# Trying changes in a minibinder against SAC3 family protein C

The target is SAC3 family protein C isoform X2 from Diptera, possibly a single domain of it.

Target sequence: MSGFVKGVCEDLCPANEAKLRIKEKLLHYFEYKNGQKHVSGKLVKCFSRSAADKKIPRPQDMRTEACLQRCVEYLLKDIVLDTRKPFNIVYDFIFDRLRSVRQEIVMQDYNAGQTIKLMEPMIMFLCYSRYRLCEEAIDNFDPKICEQHLQECLKRALVCYDEIDIKKMNLLEIRRRIFVESLYQMFNLGSPEAMKRCFTLDDDIKSPICVGI

Starting binder sequence: MKELKEKAINALVKFLDAMDDDDEVTKEELVKFAIALVTGDGDTTEEERKVYDKYFEKVLKDLFSDN

The predicted pose of the binder on its target:
């Protein structure tokens, strides 16, 4: 029986992580209050590379669904607009913190509906970042890593969409799905798998790209 | 592949244009945005970035609007 753990943390960064990172001086520029060194501001839980060797996380080390939604909104409405640092620095911060949200989606066994609400903004951010950073040197932005994660998010979103009854989706959710389905088709043009999806997808959610092809 | 990309861009532009309720983005801007999404490449001049920033913010605002 696998561990099933739901997060209870309502802060963007769990207390134990925050204490350790403050003690070890591991705060990012965007986590200091107004960029002021040594004055902590709003910390955000980092991606954990040690997940493979670690115990099942405690509930207080994981965030609630509402907190994860606030986290994504904070990153993509506030931090993304920050001009105090070059955008590749902004991107690296957001990328890491969104990857942490994606870890928790898996660890907390979120259903398709919960997953899609969190993943759709992440997909848009990765698409935007591909363009916005396309002229950056490879040392500052690796487009292959961004594209790898974008494809992973798109494929995950498609799996989730297949689990959701179309009749339960409102008009805004359907438009968002059509947009994500269209992104998948654009990034996978010529793929047999993408073509197969075009022929099997319900007409009400079929991408306009599928009709034009 | 080139013809397929052109058809995909045209279809995306039509879809995005239908979503632009406030007419804040011109069709020329939509074409540039669609090309950038498909290719992951383009002009990153200050003017081009402002167009993409504007549209990105619009899409994200819509995604977070679930009241």
């Amino acid at each position: 029986m696998s561990g099933f753990v739901k997060g209870v943390c309502e802060d963007l960064c769990p207390a134990n992580e925050a204490k350790l990172r403050i003690k070890e001086k591991l705060l990012h520029y965007f986590e200091y209050k107004n960029g002021q060194k040594h004055v902590s501001g709003k910390l955000v839980k980092c991606f954990s590379r040690s997940a493979a060797d670690k115990k099942i996380p405690r509930p207080q080390d994981m965030r609630t669904e509402a907190c994860l939604q606030r986290c994504v909104e904070y990153l993509l409405k506030d931090i993304v607009l920050d001009t105090r640092k070059p955008f590749n620095i902004v991107y690296d911060f957001i990328f890491d913190r969104l990857r942490s949200v994606r870890q928790e989606i898996v660890m907390q066994d979120y259903n398709a509906g919960q997953t899609i609400k969190l993943m759709e903004p992440m997909i848009m951010f990765l698409c935007y970042s591909r363009y916005r950073l396309c002229e950056e040197a490879i040392d500052n932005f690796d487009p292959k890593i961004c594209e790898q994660h974008l494809q992973e998010c798109l494929k995950r979103a498609l799996v989730c969409y297949d689990e959701i009854d179309i009749k339960k989706m409102n008009l805004l959710e359907i438009r968002r799905r059509i947009f994500v389905e269209s992104l998948y088709q654009m990034f996978n043009l010529g793929s047999p798998e993408a073509m197969k999806r075009c022929f099997t997808l319900d007409d009400d959610i079929k991408s306009p790209i599928c009709v034009g092809i | 592949m080139k013809e397929l990309k052109e058809k995909a861009i045209n279809a995306l532009v039509k879809f995005l244009d239908a979503m632009d309720d406030d007419d804040e983005v011109t069709k020329e801007e939509l074409v540039k945005f669609a090309i950038a999404l498909v290719t992951g490449d383009g002009d990153t001049t200050e003017e081009e970035r402002k167009v993409y920033d504007k549209y990105f913010e619009k899409v994200l605002k819509d995604l977070f609007s679930d009241n």

All structures and effects on binding described here are computed predictions, not laboratory measurements.

## Trial 1: F15L, G42I, V59L, D62A

What do F15L, G42I, V59L and D62A do to the starting design, our template? The variant is predicted to bind more weakly. Binder Phe15 in helix 1 rests against target Ile178, Phe179 and Pro208, which the smaller leucine may cover less well. Isoleucine could also strain the binder's loop at Gly42. Without a reliable model of the new complex, these remain guesses, and the template stays.

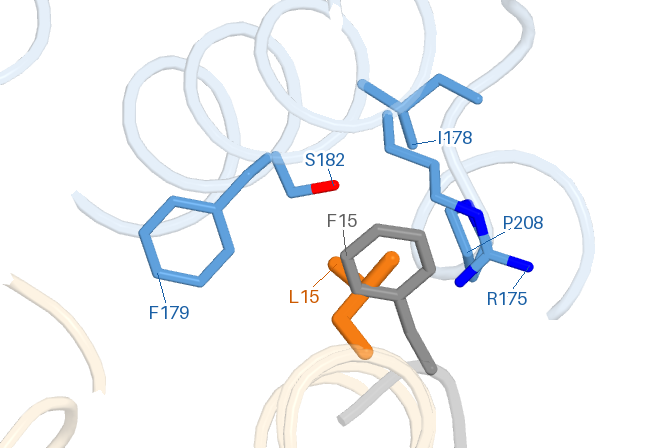
F15L near target Ile178, Phe179 and Pro208, with the old side chain gray, the new one orange and target residues blue. In every panel, a dashed line is a polar contact in that particular model; some don't hold up in repeat predictions, and the text doesn't count them.

## Trial 2: L16Y, V38A, R49V, L60H

How do L16Y, V38A, R49V and L60H fare? They bring a large predicted loss and are dropped. Binder Leu16 meets target Phe179, Val38 meets target Met186, and Leu60 meets target Leu76 and Pro121. Making these side chains smaller or more polar may outweigh any relief of repulsion between binder Arg49 and target Arg132.

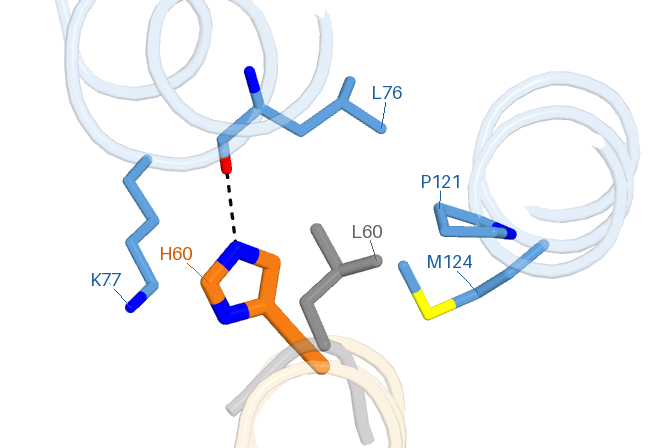
L60H beside target Leu76, Pro121 and Met124.

## Trial 3: L37H, R49Y

What about just L37H and R49Y? The pair is predicted to be highly damaging, so the template stands. Binder Leu37 in helix 2 lies against target Cys127 and Met186, nonpolar neighbors that probably suit histidine poorly. The tyrosine replacing Arg49 in helix 3 could also contribute.

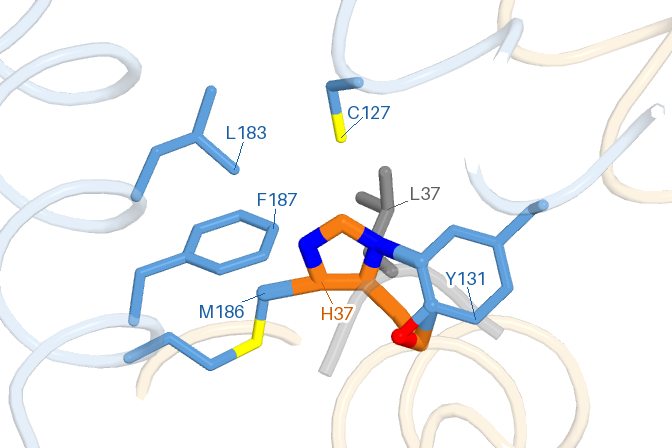
L37H among target Cys127, Leu183 and Met186.

## Trial 4: L16A, A18S, K27D, D62L

What follows from L16A, A18S, K27D and D62L? This design is predicted to bind more tightly and becomes the template. Binder position 16 releases target Phe179, which binder Leu12 picks up, while Lys5 and Ile9 reach target Met186. Leu62 keeps the hydrogen bond to target Arg176, since the binder makes it through its backbone. Ser18 only grazes the target and Asp27 has no lasting contact. Repacking of helix 1 may explain the gain, but no single change can claim it.

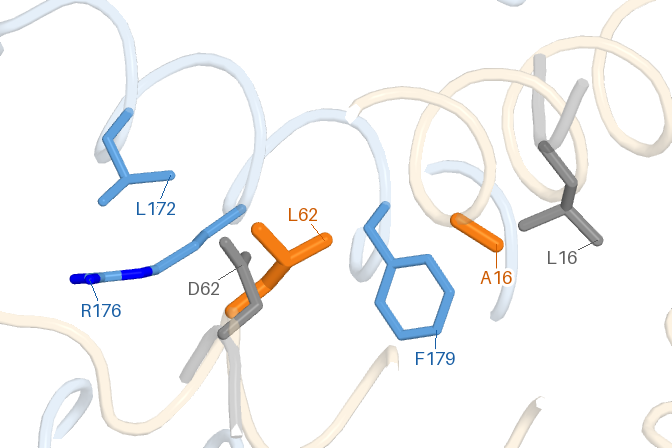
D62L and L16A with target Leu172, Arg176 and Phe179.

## Trial 5: L12F, S18T, R49M, V59L

Where do L12F, S18T, R49M and V59L lead? They are expected to hurt badly and are discarded. Binder Leu12 sits against target Phe179, Ser182 and Leu183, and binder Val59 against target Met124 and Phe179. Enlarging both may crowd this shared patch.

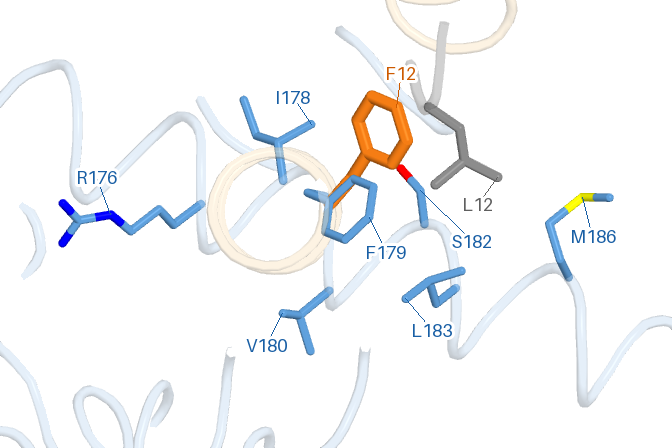
L12F laid onto the template's pose, near target Phe179, Ser182 and Leu183.

## Trial 6: K7F, L12A, G40A, T44A

Do K7F, L12A, G40A and T44A help or hurt? They are expected to hurt, leaving the template in place. The binder loses Lys7's hydrogen bond to the target Ser207 backbone, Thr44's to target Glu135, and Leu12's packing. It shifts, and its Glu24 and Asp27 form salt bridges with target Arg175, apparently without making up the difference.

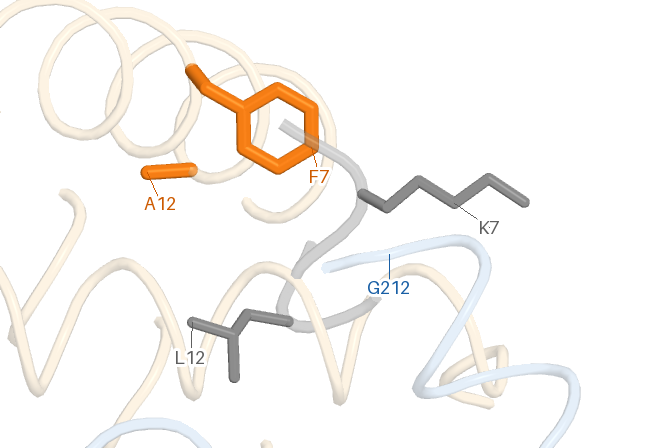
K7F and L12A, with the old binder laid onto the new pose and target Gly212 drawn.

## Trial 7: L37P, D53A

What is the effect of L37P with D53A? Binding is predicted to be much weaker, and neither is kept. Binder Leu37 contacts target Met124, Cys127 and Leu183, and proline probably sacrifices that packing while distorting helix 2. Alanine cannot make binder Asp53's hydrogen bond to target Tyr128.

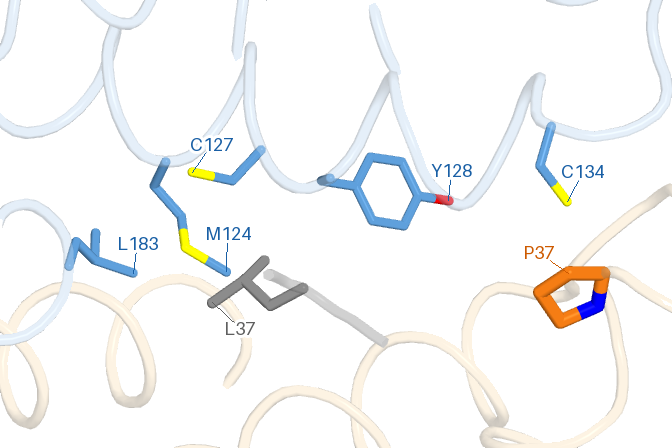
L37P laid onto the template's pose, near target Met124, Cys127 and Leu183.

## Trial 8: L12A, G40K

How does L12A do alongside G40K? The pair is predicted to be deleterious and is set aside. The binder's new loop residue Lys40 reaches target Tyr131, but Ala12 has no lasting contact, and helix 1 loses contacts with target Met186 and Leu189 as the binder moves. The resemblance to trial 6 suggests that Leu12 anchors the template's arrangement.

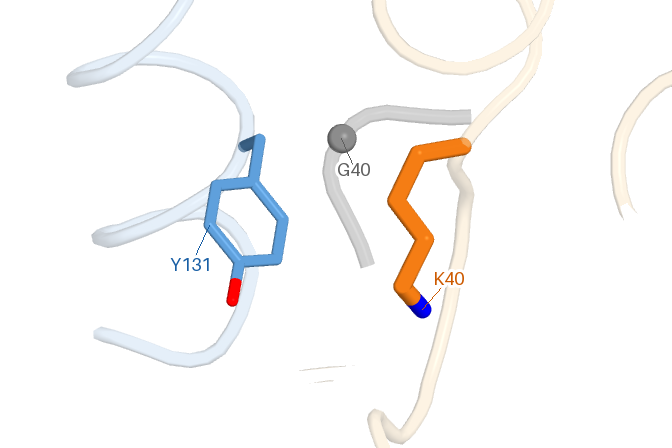
G40K beside target Tyr131, with the old binder laid onto the new pose.

## Trial 9: L12F, F33Y, Y52R, D66G

What comes of L12F, F33Y, Y52R and D66G? The result is a large predicted loss, so the template remains. The binder shifts and Phe12 finds no stable partner, while Tyr33 retains the contact with target Met124. Binder Arg52 still touches target Tyr131 but puts a positive charge near target Arg132, a likely cost.

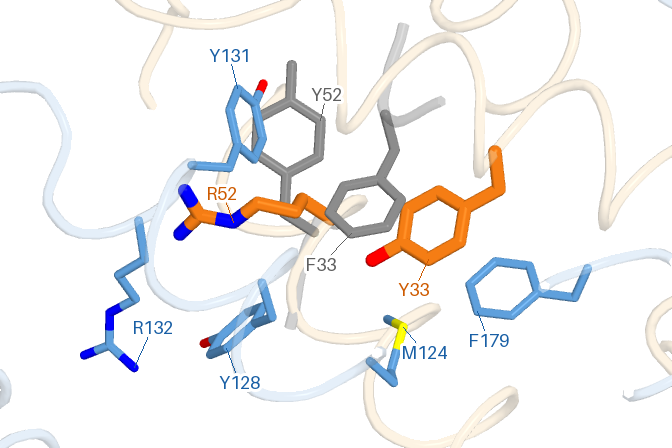
Y52R and F33Y with target Met124, Tyr131 and Arg132.

## Trial 10: K7G, V59E

And K7G with V59E? They are predicted to be strongly deleterious and are rejected. Glycine removes the binder side chain that reaches target Ser207, Ile209 and Cys210, and may loosen helix 1. Glutamate would place a charge where binder Val59 meets the target's nonpolar Met124 and Phe179.

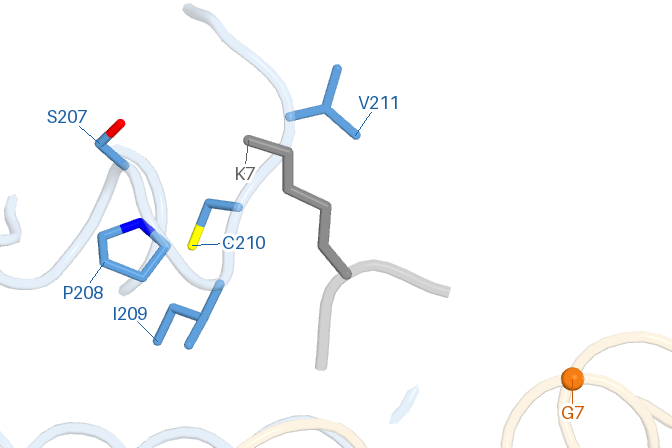
K7G laid onto the template's pose, near target Ser207, Ile209 and Cys210.

## Trial 11: A11D, L37E, Y52W, N67M

How does the binder respond to A11D, L37E, Y52W and N67M? It is predicted to bind far more weakly, and the template holds. Burying glutamate in place of binder Leu37 is probably costly, because a charged group must shed its water. Methionine also lacks the amide with which binder Asn67 can hydrogen-bond to target Asn170 and Glu173.

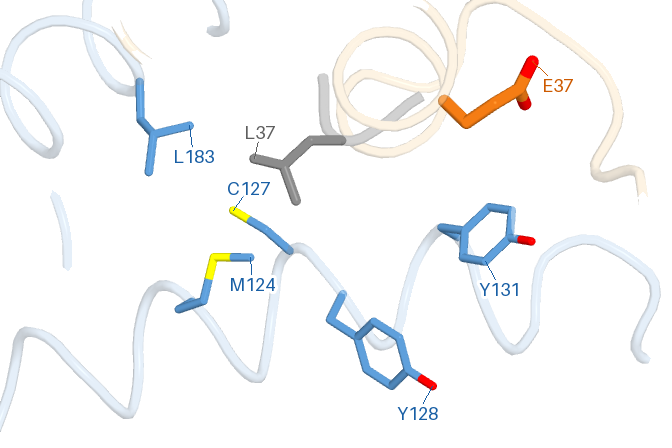
L37E laid onto the template's pose, near target Met124, Cys127 and Leu183.

## Trial 12: L4Y, F33G, G40W, F64Y

What happens with L4Y, F33G, G40W and F64Y? The set is predicted to be damaging and goes no further. Binder Tyr64 adds hydrogen bonds to the backbone of target Val72 and Glu73, and Trp40 leans on target Tyr131 and Cys134. However, the binder shifts, position 4 leaves target Leu189, and position 33 leaves target Met124. The lost packing may outweigh the additions.

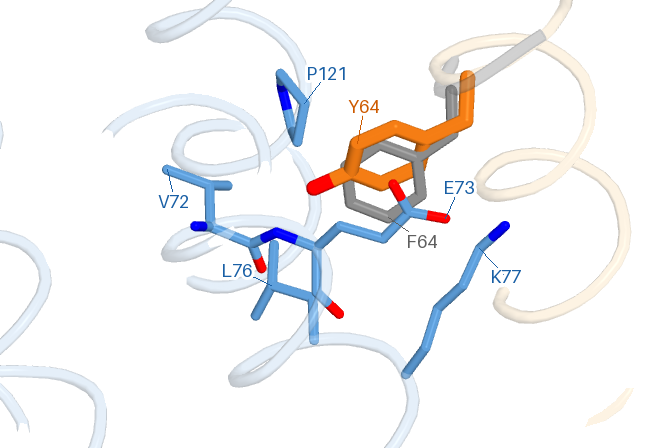
F64Y with target Val72, Glu73, Lys77 and Pro121.

## Trial 13: L4Y, A36E, L37F, L60I

How does L4Y fare with A36E, L37F and L60I? The predicted loss is large, and none is retained. Binder Ala36 lies against target Tyr131, so glutamate there and phenylalanine next door may overfill the interface. Isoleucine branches closer to the backbone than binder Leu60 and may fit target Leu76, Pro121 and Met124 less well.

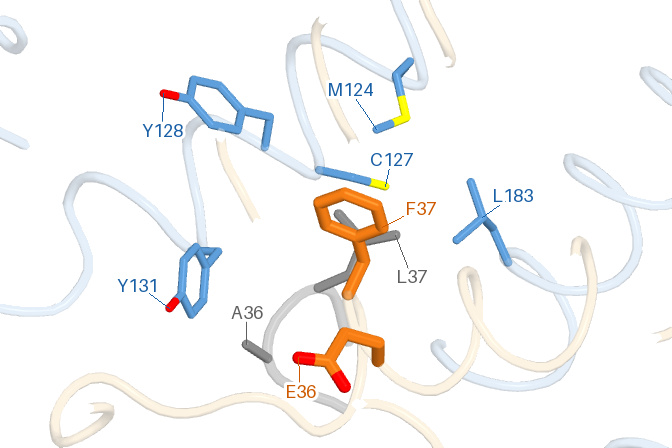
L37F and A36E laid onto the template's pose, near target Cys127, Tyr131 and Leu183.

## Trial 14: V38W, Y52M, L63Q, F64D

What do V38W, Y52M, L63Q and F64D bring? They are expected to hurt severely, so the template is unchanged. In helix 3, binder Leu63 covers target Pro121 and Met124, while Phe64 covers target Val72, Glu73 and Leu76. Polar replacements probably weaken this packing, and target Glu73 may repel the aspartate. Tryptophan may also be too bulky beside target Met186.

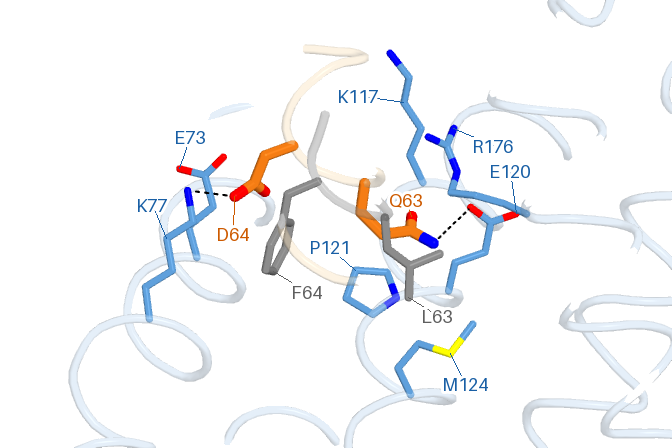
L63Q and F64D with target Glu73, Pro121 and Met124.

## Trial 15: V13I, E47K

What difference do V13I and E47K make? They yield a large predicted gain and give the new template. Neither position, in helices 1 and 3 respectively, has a lasting target contact before or after. The binder nevertheless shifts: helix 1 gives up contacts with target Met186 and Leu189, Glu24 forms a salt bridge with target Arg175, and Asp27 and Leu30 settle against target Pro208 and Arg175, respectively. Similar shifts accompany predicted losses in trials 6 and 8, so the contacts alone do not explain this result.

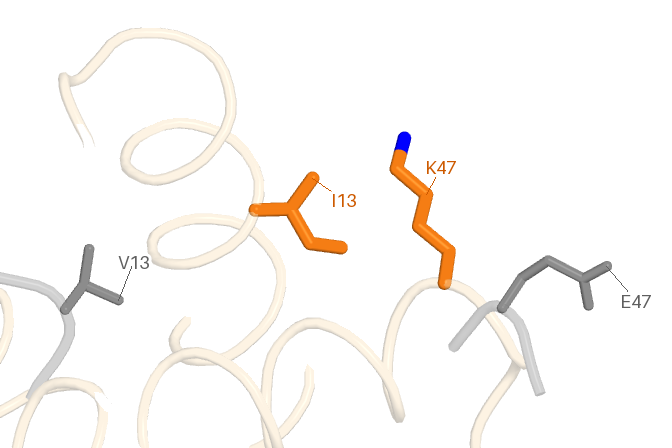
V13I and E47K, with the old binder laid onto the new pose and no target residue close enough to draw.

## Trial 16: F15K, K32L, T44N, F64L

How do F15K, K32L, T44N and F64L affect this template? They are predicted to be beneficial and are kept. Binder Phe15 now has no stable target contact, so lysine may suit the position. Leu32 loses a hydrogen bond to target Gly212, and Asn44 only brushes target Tyr131. Binder Leu64 still meets target Glu73, Lys77 and Pro121, and both it and Leu63 gain backbone hydrogen bonds with target Lys117. Those may contribute, though no change is tested alone.

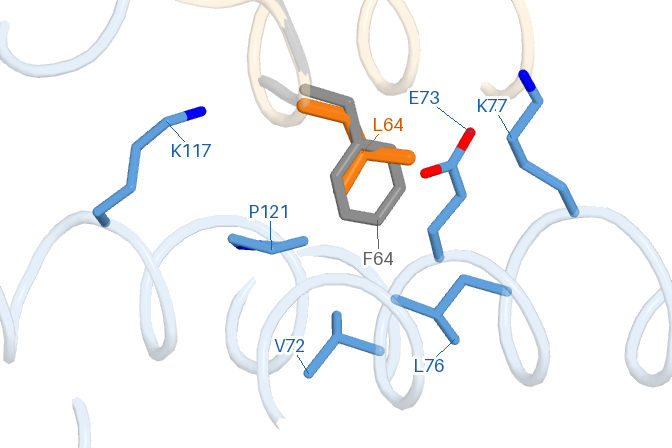
F64L with target Glu73, Lys77, Lys117 and Pro121.

## The resulting design

The best design overall is that of trial 16, which also carries the changes from trials 4 and 15. It is predicted to bind much more tightly than the start, with a confidently modelled interface.

Final binder sequence: MKELKEKAINALIKKADSMDDDDEVTDEELVLFAIALVTGDGDNTEKERKVYDKYFEKVLKLLLSDN

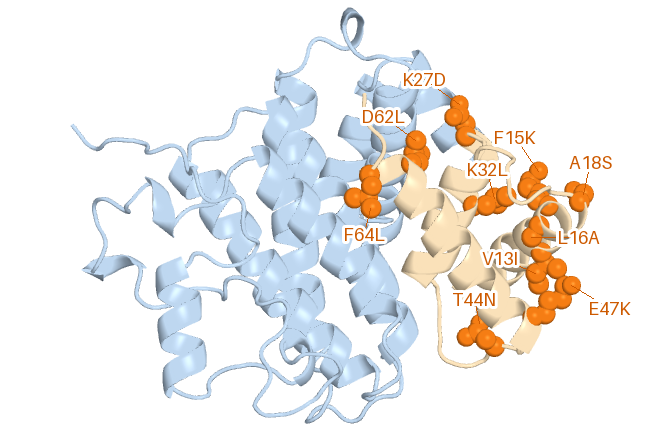
The whole final complex, with the target pale blue, the binder pale orange and side chains differing from the start as orange spheres.

## What this target wants from a binder

The predictions favor a nonpolar face built from binder helices 2 and 3. In helix 2, Leu30, Phe33, Ala34, Leu37 and Val38 cover the patch around target Phe179, Leu183 and Met186. In helix 3, Phe56, Val59, Leu60 and Leu63 surround target Met124, with Leu64 against target Pro121 and aromatic Tyr52 against target Tyr131.

At the rim, they favor acidic binder residues at 24 and 27 for target Arg175, and hydrogen bonds from Asp53 to target Tyr128, from Asn67 to target Glu173, and between the binder's C-terminal backbone and target Lys117 and Arg176.

They disfavor polar or charged replacements within the nonpolar face, added positive charge near target Arg132, and replacing binder Leu37, where histidine, proline, glutamate and phenylalanine all accompany large predicted losses. Because every trial combines changes, these preferences are inferences.